# Mutations in a minibinder against elongation factor P

The target was elongation factor P from a Gammaproteobacteria bacterium.

Target sequence: MVSFSISDFKPGLKVIIENEPCDILEEEFVKPGKGQAFNKIKFRNLLTGRLGEKTCKVGETLGSADVKEFEMQFLYSDASDWYFLDPKTFEQVLITKEQIGSNKNWLTEEAVCKVIFWDNSPISITPPTFVELKVVQTDPGIKGDTVSGGNKLAKLSTGVEIKVPLFISEGDIVKVDSRDGEYQGRK

Starting binder: QSAREEARRLMEETIRLFRRGGGTEEKQEYYERFLEALRQLDAATRRSFYREFAQQLAAVRRQ

Predicted complex (target, then binder):
Amino acid sequence: MVSFSISDFKPGLKVIIENEPCDILEEEFVKPGKGQAFNKIKFRNLLTGRLGEKTCKVGETLGSADVKEFEMQFLYSDASDWYFLDPKTFEQVLITKEQIGSNKNWLTEEAVCKVIFWDNSPISITPPTFVELKVVQTDPGIKGDTVSGGNKLAKLSTGVEIKVPLFISEGDIVKVDSRDGEYQGRK
Amino acid sequence: QSAREEARRLMEETIRLFRRGGGTEEKQEYYERFLEALRQLDAATRRSFYREFAQQLAAVRRQ
């Protein structure tokens, strides 16, 4: 079993924390004037997507997580599964509704996503950072009304609702940051 | 309907290449051409092709 000491920690290292695969995002080595040195890490749990922090002292280790990422193309979905294809090998991977979570809101045909595997089983996907989606429903933008903040909700082709400027109309193609659902511009 | 016929032709050629063990580059070339042909079709038709393509690939790999 491969394990890492605090001197090995770096962004991108895949480790086991509380029996779940995690990706180290940041690390900070701290040497206090008195006491043992330690490393503070920020990480993302790869099963849940949630951020966490952990402090490791000299002598502590974290096990290696067998995590692999492959770029795959989204094909289609049905009621329960999202289907991805590796265009080089033509291997197919199914991601369940539970695994895909809110990431389903950012998928378009031919989208190239990262499919994340742990111990040779798929666990999640990362959609493209920026996606272009069609507005299928929104209120008319009427200038001069009592609109706080100067925006409104728009339902996109995937069913998700986001905030958009008042000038956005049904049928417009909008660019969205998939990481936070923020409107980036009109195409 | 020539765009639909072209997409079907390219899909079938891609599957045939996979079945006979064609080279990786040749398979990728035909697949890319298949995708380009699909872009000329409406969304419902494209989804139908994607589903059929995935099913046929799965069948070929089982052999």
């Amino acid at each position: 079993m491969v394990s890492f000491s605090i001197s090995d920690f770096k962004p991108g290292l895949k480790v086991i924390i509380e029996n779940e695969p995690c990706d180290i995002l940041e690390e900070e080595f701290v040497k206090p004037g008195k006491g043992q040195a330690f490393n503070k890490i920020k990480f993302r749990n790869l099963l849940t997507g949630r951020l966490g922090e952990k402090t490791c002292k000299v002598g502590e280790t974290l096990g290696s997580a067998d995590v692999k990422e492959f770029e795959m193309q989204f094909l289609y979905s049905d009621a329960s599964d999202w289907y991805f294809l590796d265009p080089k090998t033509f291997e197919q991977v199914l991601i369940t509704k539970e695994q895909i979570g809110s990431n389903k809101n950012w998928l378009t045909e031919e989208a190239v996503c990262k499919v994340i595997f742990w111990d040779n089983s798929p666990i999640s996907i990362t959609p493209p950072t920026f996606v272009e989606l069609k507005v299928v429903q929104t209120d008319p933008g009427i200038k001069g009304d009592t609109v706080s903040g100067g925006n409104k909700l728009a339902k996109l082709s995937t069913g998700v609702e986001i905030k958009v400027p008042l000038f956005i109309s049904e049928g417009d193609i909008v660019k969205v940051d998939s990481r936070d659902g923020e409107y980036q511009g009109r195409k | 309907q020539s765009a639909r016929e072209e997409a079907r032709r390219l899909m079938e050629e891609t599957i045939r290449l996979f079945r006979r063990g064609g080279g990786t580059e040749e398979k990728q070339e035909y697949y890319e051409r298949f995708l380009e042909a699909l872009r000329q079709l409406d969304a419902a038709t494209r989804r139908s092709f994607y589903r059929e393509f995935a099913q046929q690939l799965a069948a070929v790999r089982r052999q």

All structures and binding effects described here were computed, not measured.

## Step 1: Y50R

Y50, in binder helix 3, lay against target L75 and E109 and hydrogen-bonded to E110. Predicted binding was stronger with Y50R, and this design became the reference, the best so far and the basis for further mutation. R50 kept the L75 contact and formed a salt bridge with E110. A flexible side chain may have suited this acidic patch better than the bulky tyrosine.

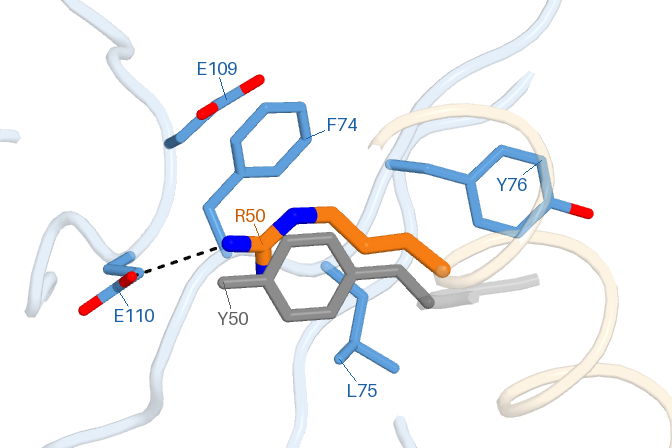
Y50R, with the old side chain in gray, the new in orange, and target residues including L75, E109 and E110 in blue. In every panel, a dashed line is a polar contact in that particular model; the description keeps to bonds found in a majority of the models.

## Step 2: T24L, A54L and R61N

T24, in binder helix 2, grazed target K88. In helix 3, A54 touched target Y76 and made a backbone hydrogen bond to Q92, while R61 rested on target E91. Modelled binding improved greatly, and all three mutations were kept.

L54 retained the hydrogen bond and packed against target L75, Y83 and Q92, whereas L24 and N61 made only glancing contacts. Burial of L54 against the target's strands plausibly contributed, although the mutations were not separated.

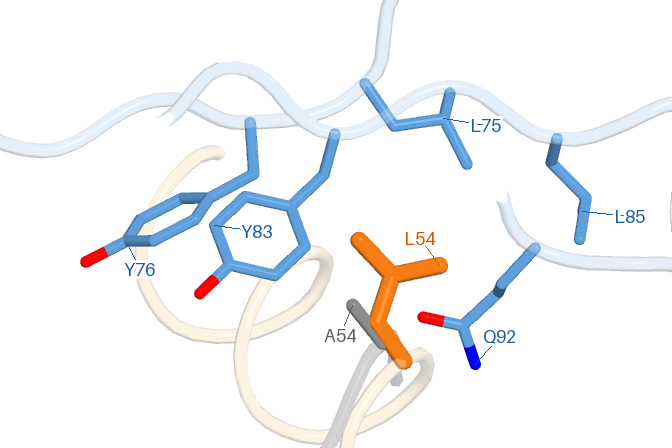
A54L beside target L75, Y76, Y83, L85 and Q92.

## Step 3: L24A

Binder L24 brushed target K88 and F90. With alanine, predicted affinity was about equal to that of the reference, which was retained. A24 had no lasting contact, suggesting that the leucine contributed little.

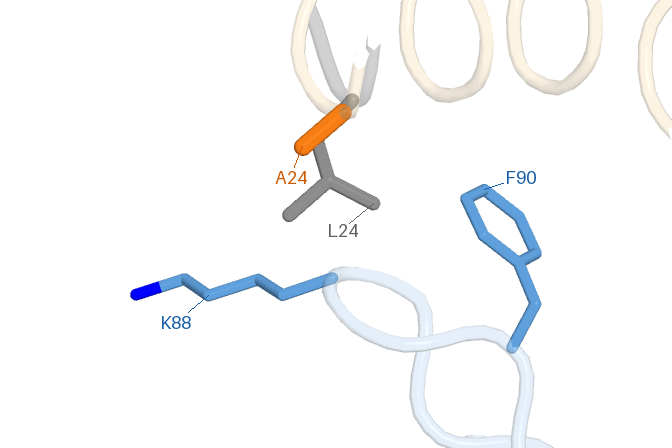
L24A near target K88 and F90.

## Step 4: L54M

Binder L54 sat against target L75, Y83 and Q92. Methionine was a predicted setback for binding and was discarded. It kept every contact and added target L85, so lost contacts do not explain the result. Its more flexible chain may have cost more to order.

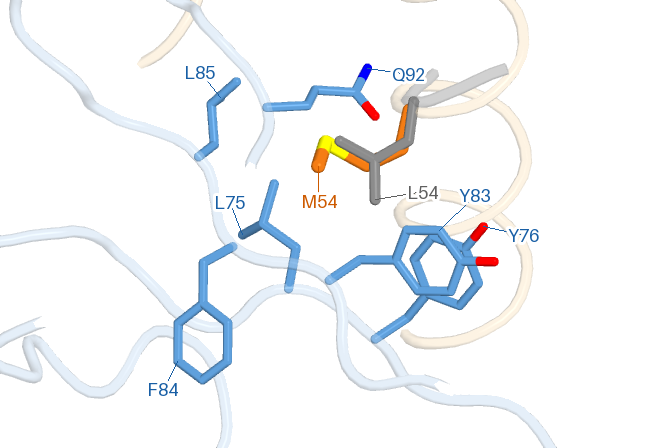
L54M among target L75, Y83, L85 and Q92.

## Step 5: L35R

L35, in binder helix 2, leaned on target E110. Computed binding with arginine was equivalent to that of the reference, and leucine stayed. R35 formed a salt bridge with E110, whose benefit was perhaps offset by the cost of stripping water from both charges.

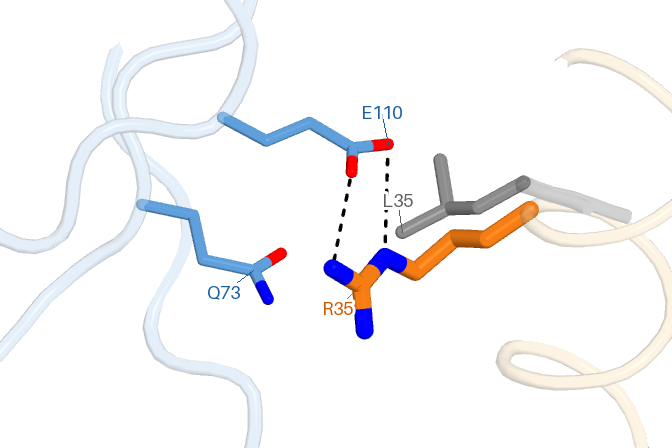
L35R beside target Q73 and E110.

## Step 6: L24G, Y31W and R50M

Binder L24 skimmed target K88 and F90. Y31, also in helix 2, hydrogen-bonded to target Q73 and touched L75, L85 and F90. Binder R50 lay on target L75 and E109, with a hydrogen bond to the former's backbone and a salt bridge to the latter. Predicted binding deteriorated sharply, and none of the mutations was kept.

W31 lost target F90, as did binder K27 and Q28. M50 touched target L75 and Y76 without polar bonds, and G24 made no stable contact. Loosening of helix 2 from F90 is a possible cause, but no single mutation can be blamed.

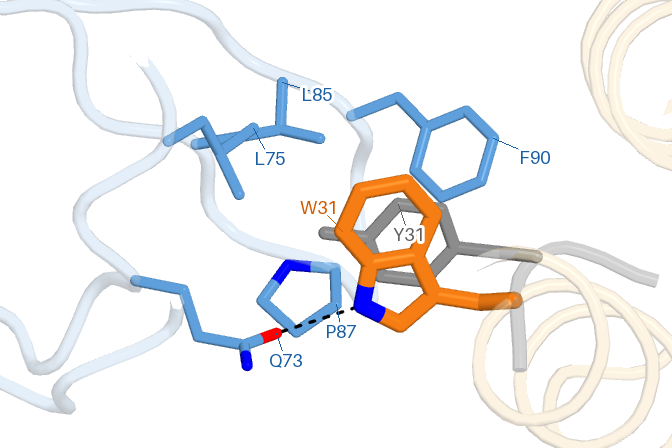
Y31W with target Q73, L75, L85 and F90.

## Step 7: Q28L and R51K

Q28, in binder helix 2, hydrogen-bonded to the backbone of target P87 and touched F90, while R51, in helix 3, rested on target Y76. Expected affinity roughly matched that of the reference, which stood. L28 packed against P87 and F90, and K51 remained on Y76. Nonpolar contact may have compensated for the lost hydrogen bond.

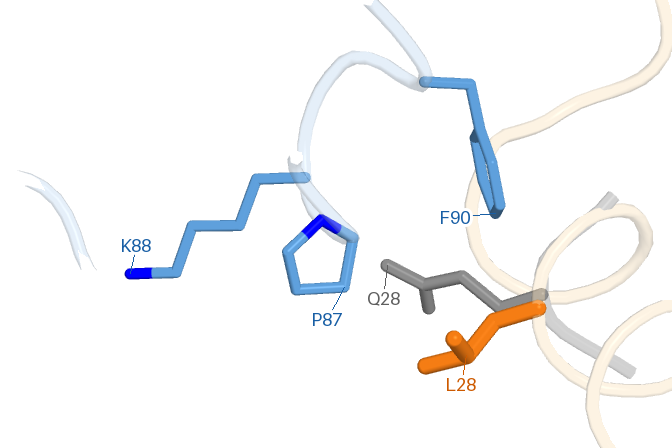
Q28L beside target P87, K88 and F90.

## Step 8: Q28V and R50H

Binder Q28 engaged target P87 and F90, and binder R50 engaged target L75 and E109. The pair of mutations was neutral for modelled binding and was not adopted. V28 kept only F90. H50 gave up the salt bridge but held the L75 backbone and hydrogen-bonded to target E110, so a polar side chain may have sufficed.

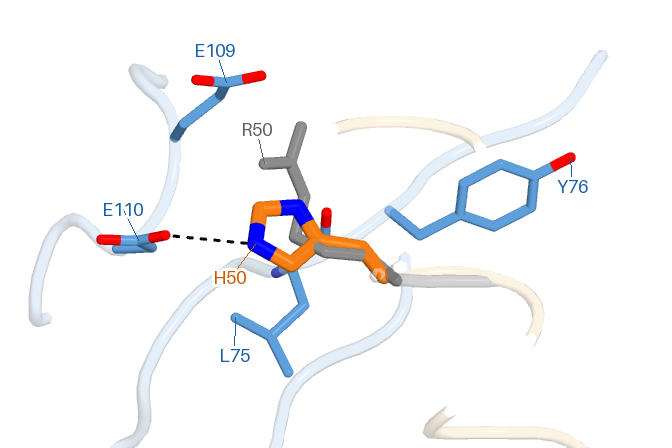
R50H with target L75, Y76, E109 and E110.

## Step 9: F18V and Q40R

F18, in binder helix 1, touched target F90, while Q40, in helix 2, had no persistent target contact. Binding was predicted to be stronger, and the double mutant became the reference.

V18 still touched F90, and R40 remained free of the target. Elsewhere, binder Y31 gained packing with target Q73, binder F53 met target L75, and binder R47 hydrogen-bonded to target Y76. Valine may have let the helices settle, or arginine may have attracted the acidic surface from a distance; neither was tested alone.

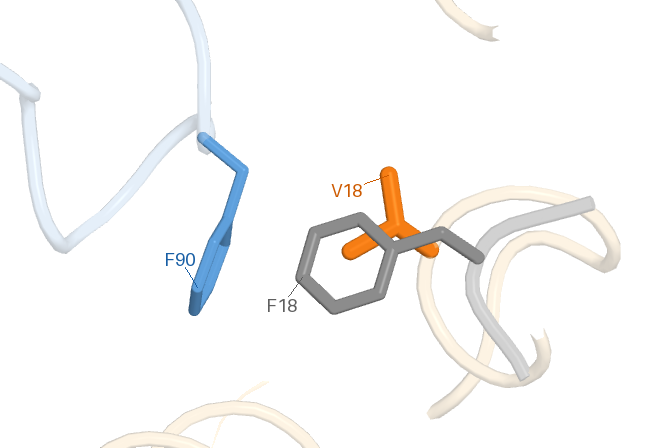
F18V next to target F90.

## Step 10: L35F and L54Y

Binder L35 touched target E110, and binder L54 now contacted target L75, Y76, Y83 and Q92. Computed binding deteriorated, and both leucines stayed. F35 additionally reached target Q73 and L75, but Y54 lost the backbone hydrogen bond to Q92. Binder R47 and F53 also left target Y76 and L75, respectively, suggesting that the larger rings displaced their neighbors.

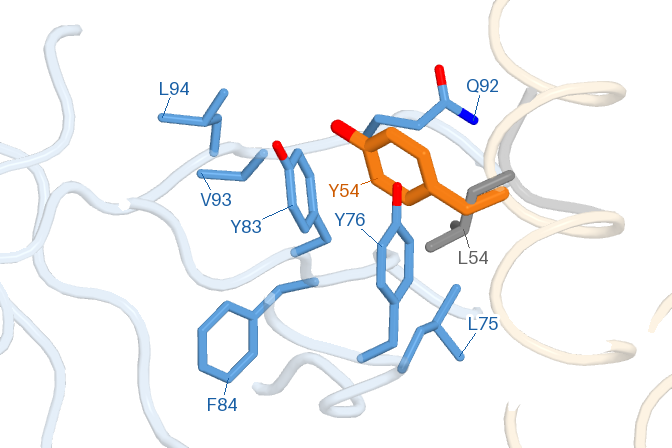
L54Y among target L75, Y76, Y83 and Q92.

## Step 11: L57K

L57, in binder helix 3, packed against target L85. Predicted affinity with lysine was worse than that of the reference, and the mutation was dropped. K57 moved to target F90 and hydrogen-bonded to its backbone, while binder N61 lost its own bond there. The exchange probably sacrificed useful hydrophobic contact with L85.

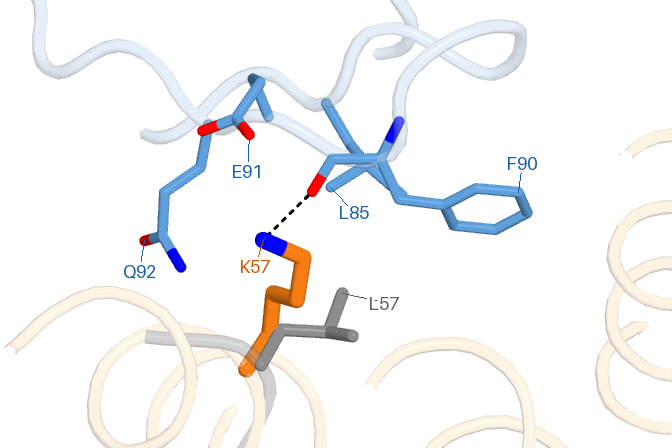
L57K near target L85, F90, E91 and Q92.

## Step 12: Q28K and R50T

Binder Q28 contacted target P87 and F90, while binder R50 formed salt bridges with target E109 and E110. Together the mutations were neutral for predicted binding, leaving the reference in place. K28 only grazed P87 and F90, and T50 lay on target L75 and Y76. The salt bridges thus appeared dispensable, and step 1 may have owed more to removing tyrosine than to adding charge.

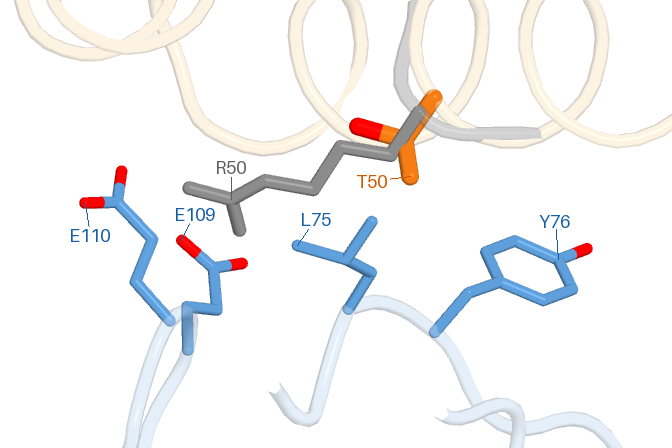
R50T with target L75, Y76, E109 and E110.

## Step 13: L54Y

Binder L54, nestled among target L75, Y76, Y83 and Q92, was this time mutated alone. Modelled binding was weaker, and leucine was retained. Y54 kept those partners and the backbone hydrogen bond, but binder R47 again lost its bond to target Y76, and binder F53 its contact with target L75. As with methionine, shape seemed to matter more than added bulk.

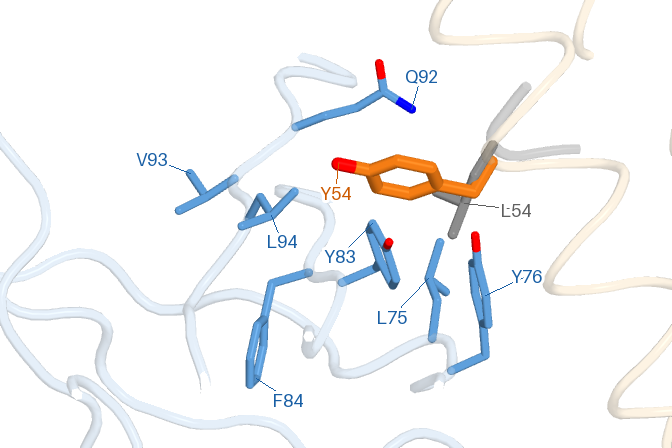
L54Y beside target L75, Y76, Y83 and Q92.

## Step 14: K27R

K27, in binder helix 2, lay against target F90. Predicted binding held steady, and the reference was unchanged. R27 made the same contact, presumably because either long side chain could rest on the ring.

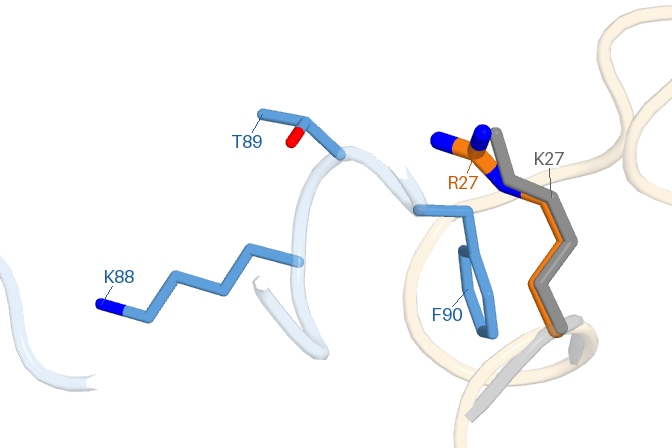
K27R near target K88, T89 and F90.

## Step 15: Y31W, L35I and L57H

Binder Y31 contacted target Q73, L85 and F90, while binder L35 and L57 touched target E110 and L85, respectively. Computed affinity was far worse than that of the reference, and the set was rejected.

W31 still hydrogen-bonded to Q73 and I35 still touched E110, but H57 left L85 for F90, and binder R39 lost its salt bridge with E110. A polar residue at 57 probably hurt, as in step 11, and tryptophan may have added crowding, although their shares are unknown.

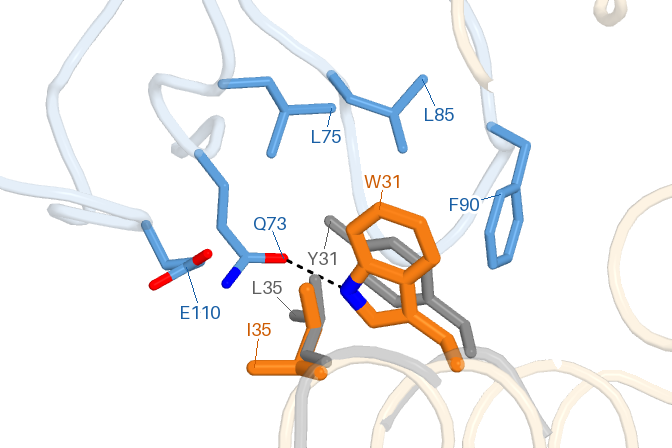
Y31W and L35I with target Q73, L75, L85, F90 and E110.

## Step 16: L35F and N61G

Binder L35 rested on target E110, and binder N61 hydrogen-bonded to the backbone of target F90. The combination was a large predicted setback and was discarded. The binder could not be placed reliably on the target, so no contacts were available to explain why. Glycine may have frayed helix 3, but phenylalanine could also have contributed.

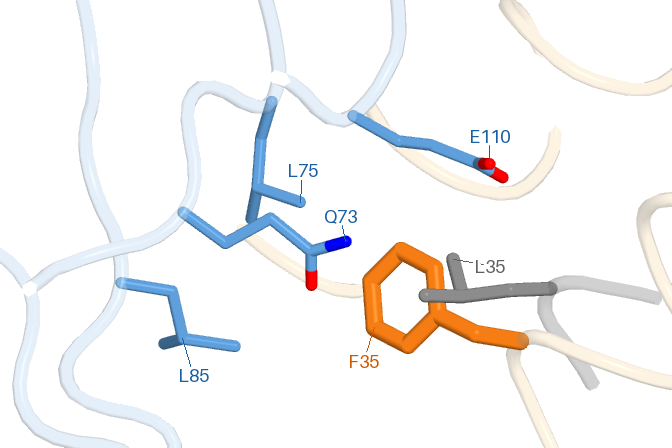
L35F with target Q73, L75, L85 and E110.

## The final design

The best design came from step 9 and carried F18V, T24L, Q40R, Y50R, A54L and R61N. It was predicted to bind far better than the start, with a confidently modelled interface.

Final binder: QSAREEARRLMEETIRLVRRGGGLEEKQEYYERFLEALRRLDAATRRSFRREFLQQLAAVNRQ

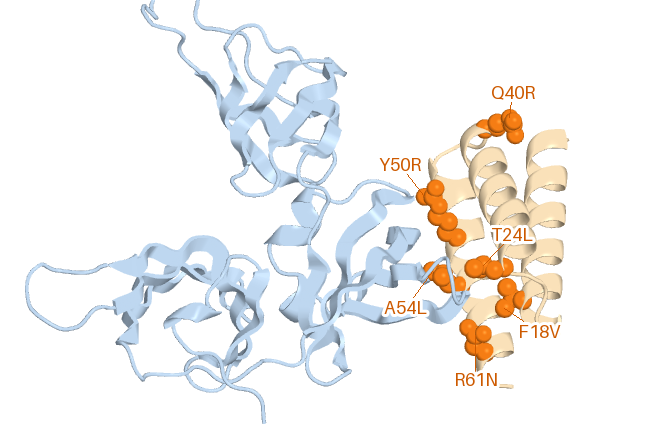
The final complex, with the target in pale blue, the binder in pale orange and the mutated side chains as orange spheres.

## What the target wants from a binder

The predictions favored moderately sized hydrophobic side chains against the target strands bearing L75, Y76, Y83 and L85. On the binder, leucine outperformed methionine and tyrosine at 54, and lysine at 57. Binder Y31 spanned target Q73, L85 and F90, with binder V18, K27 and Q28 also gathered around F90.

Binder arginines 39, 46 and 50 paired with target E109 and E110, although another at 35 added no predicted benefit, and position 50 accepted histidine or threonine in double mutants. Binder positions 24, 27, 28 and 51 also tolerated substitution.

The predictions disfavored tyrosine at 50, extra bulk at 54 and a polar side chain at 57. Y31W, L35F and new helical glycines appeared only in combinations that fared worse, so they warrant caution, though their individual effects remain unknown.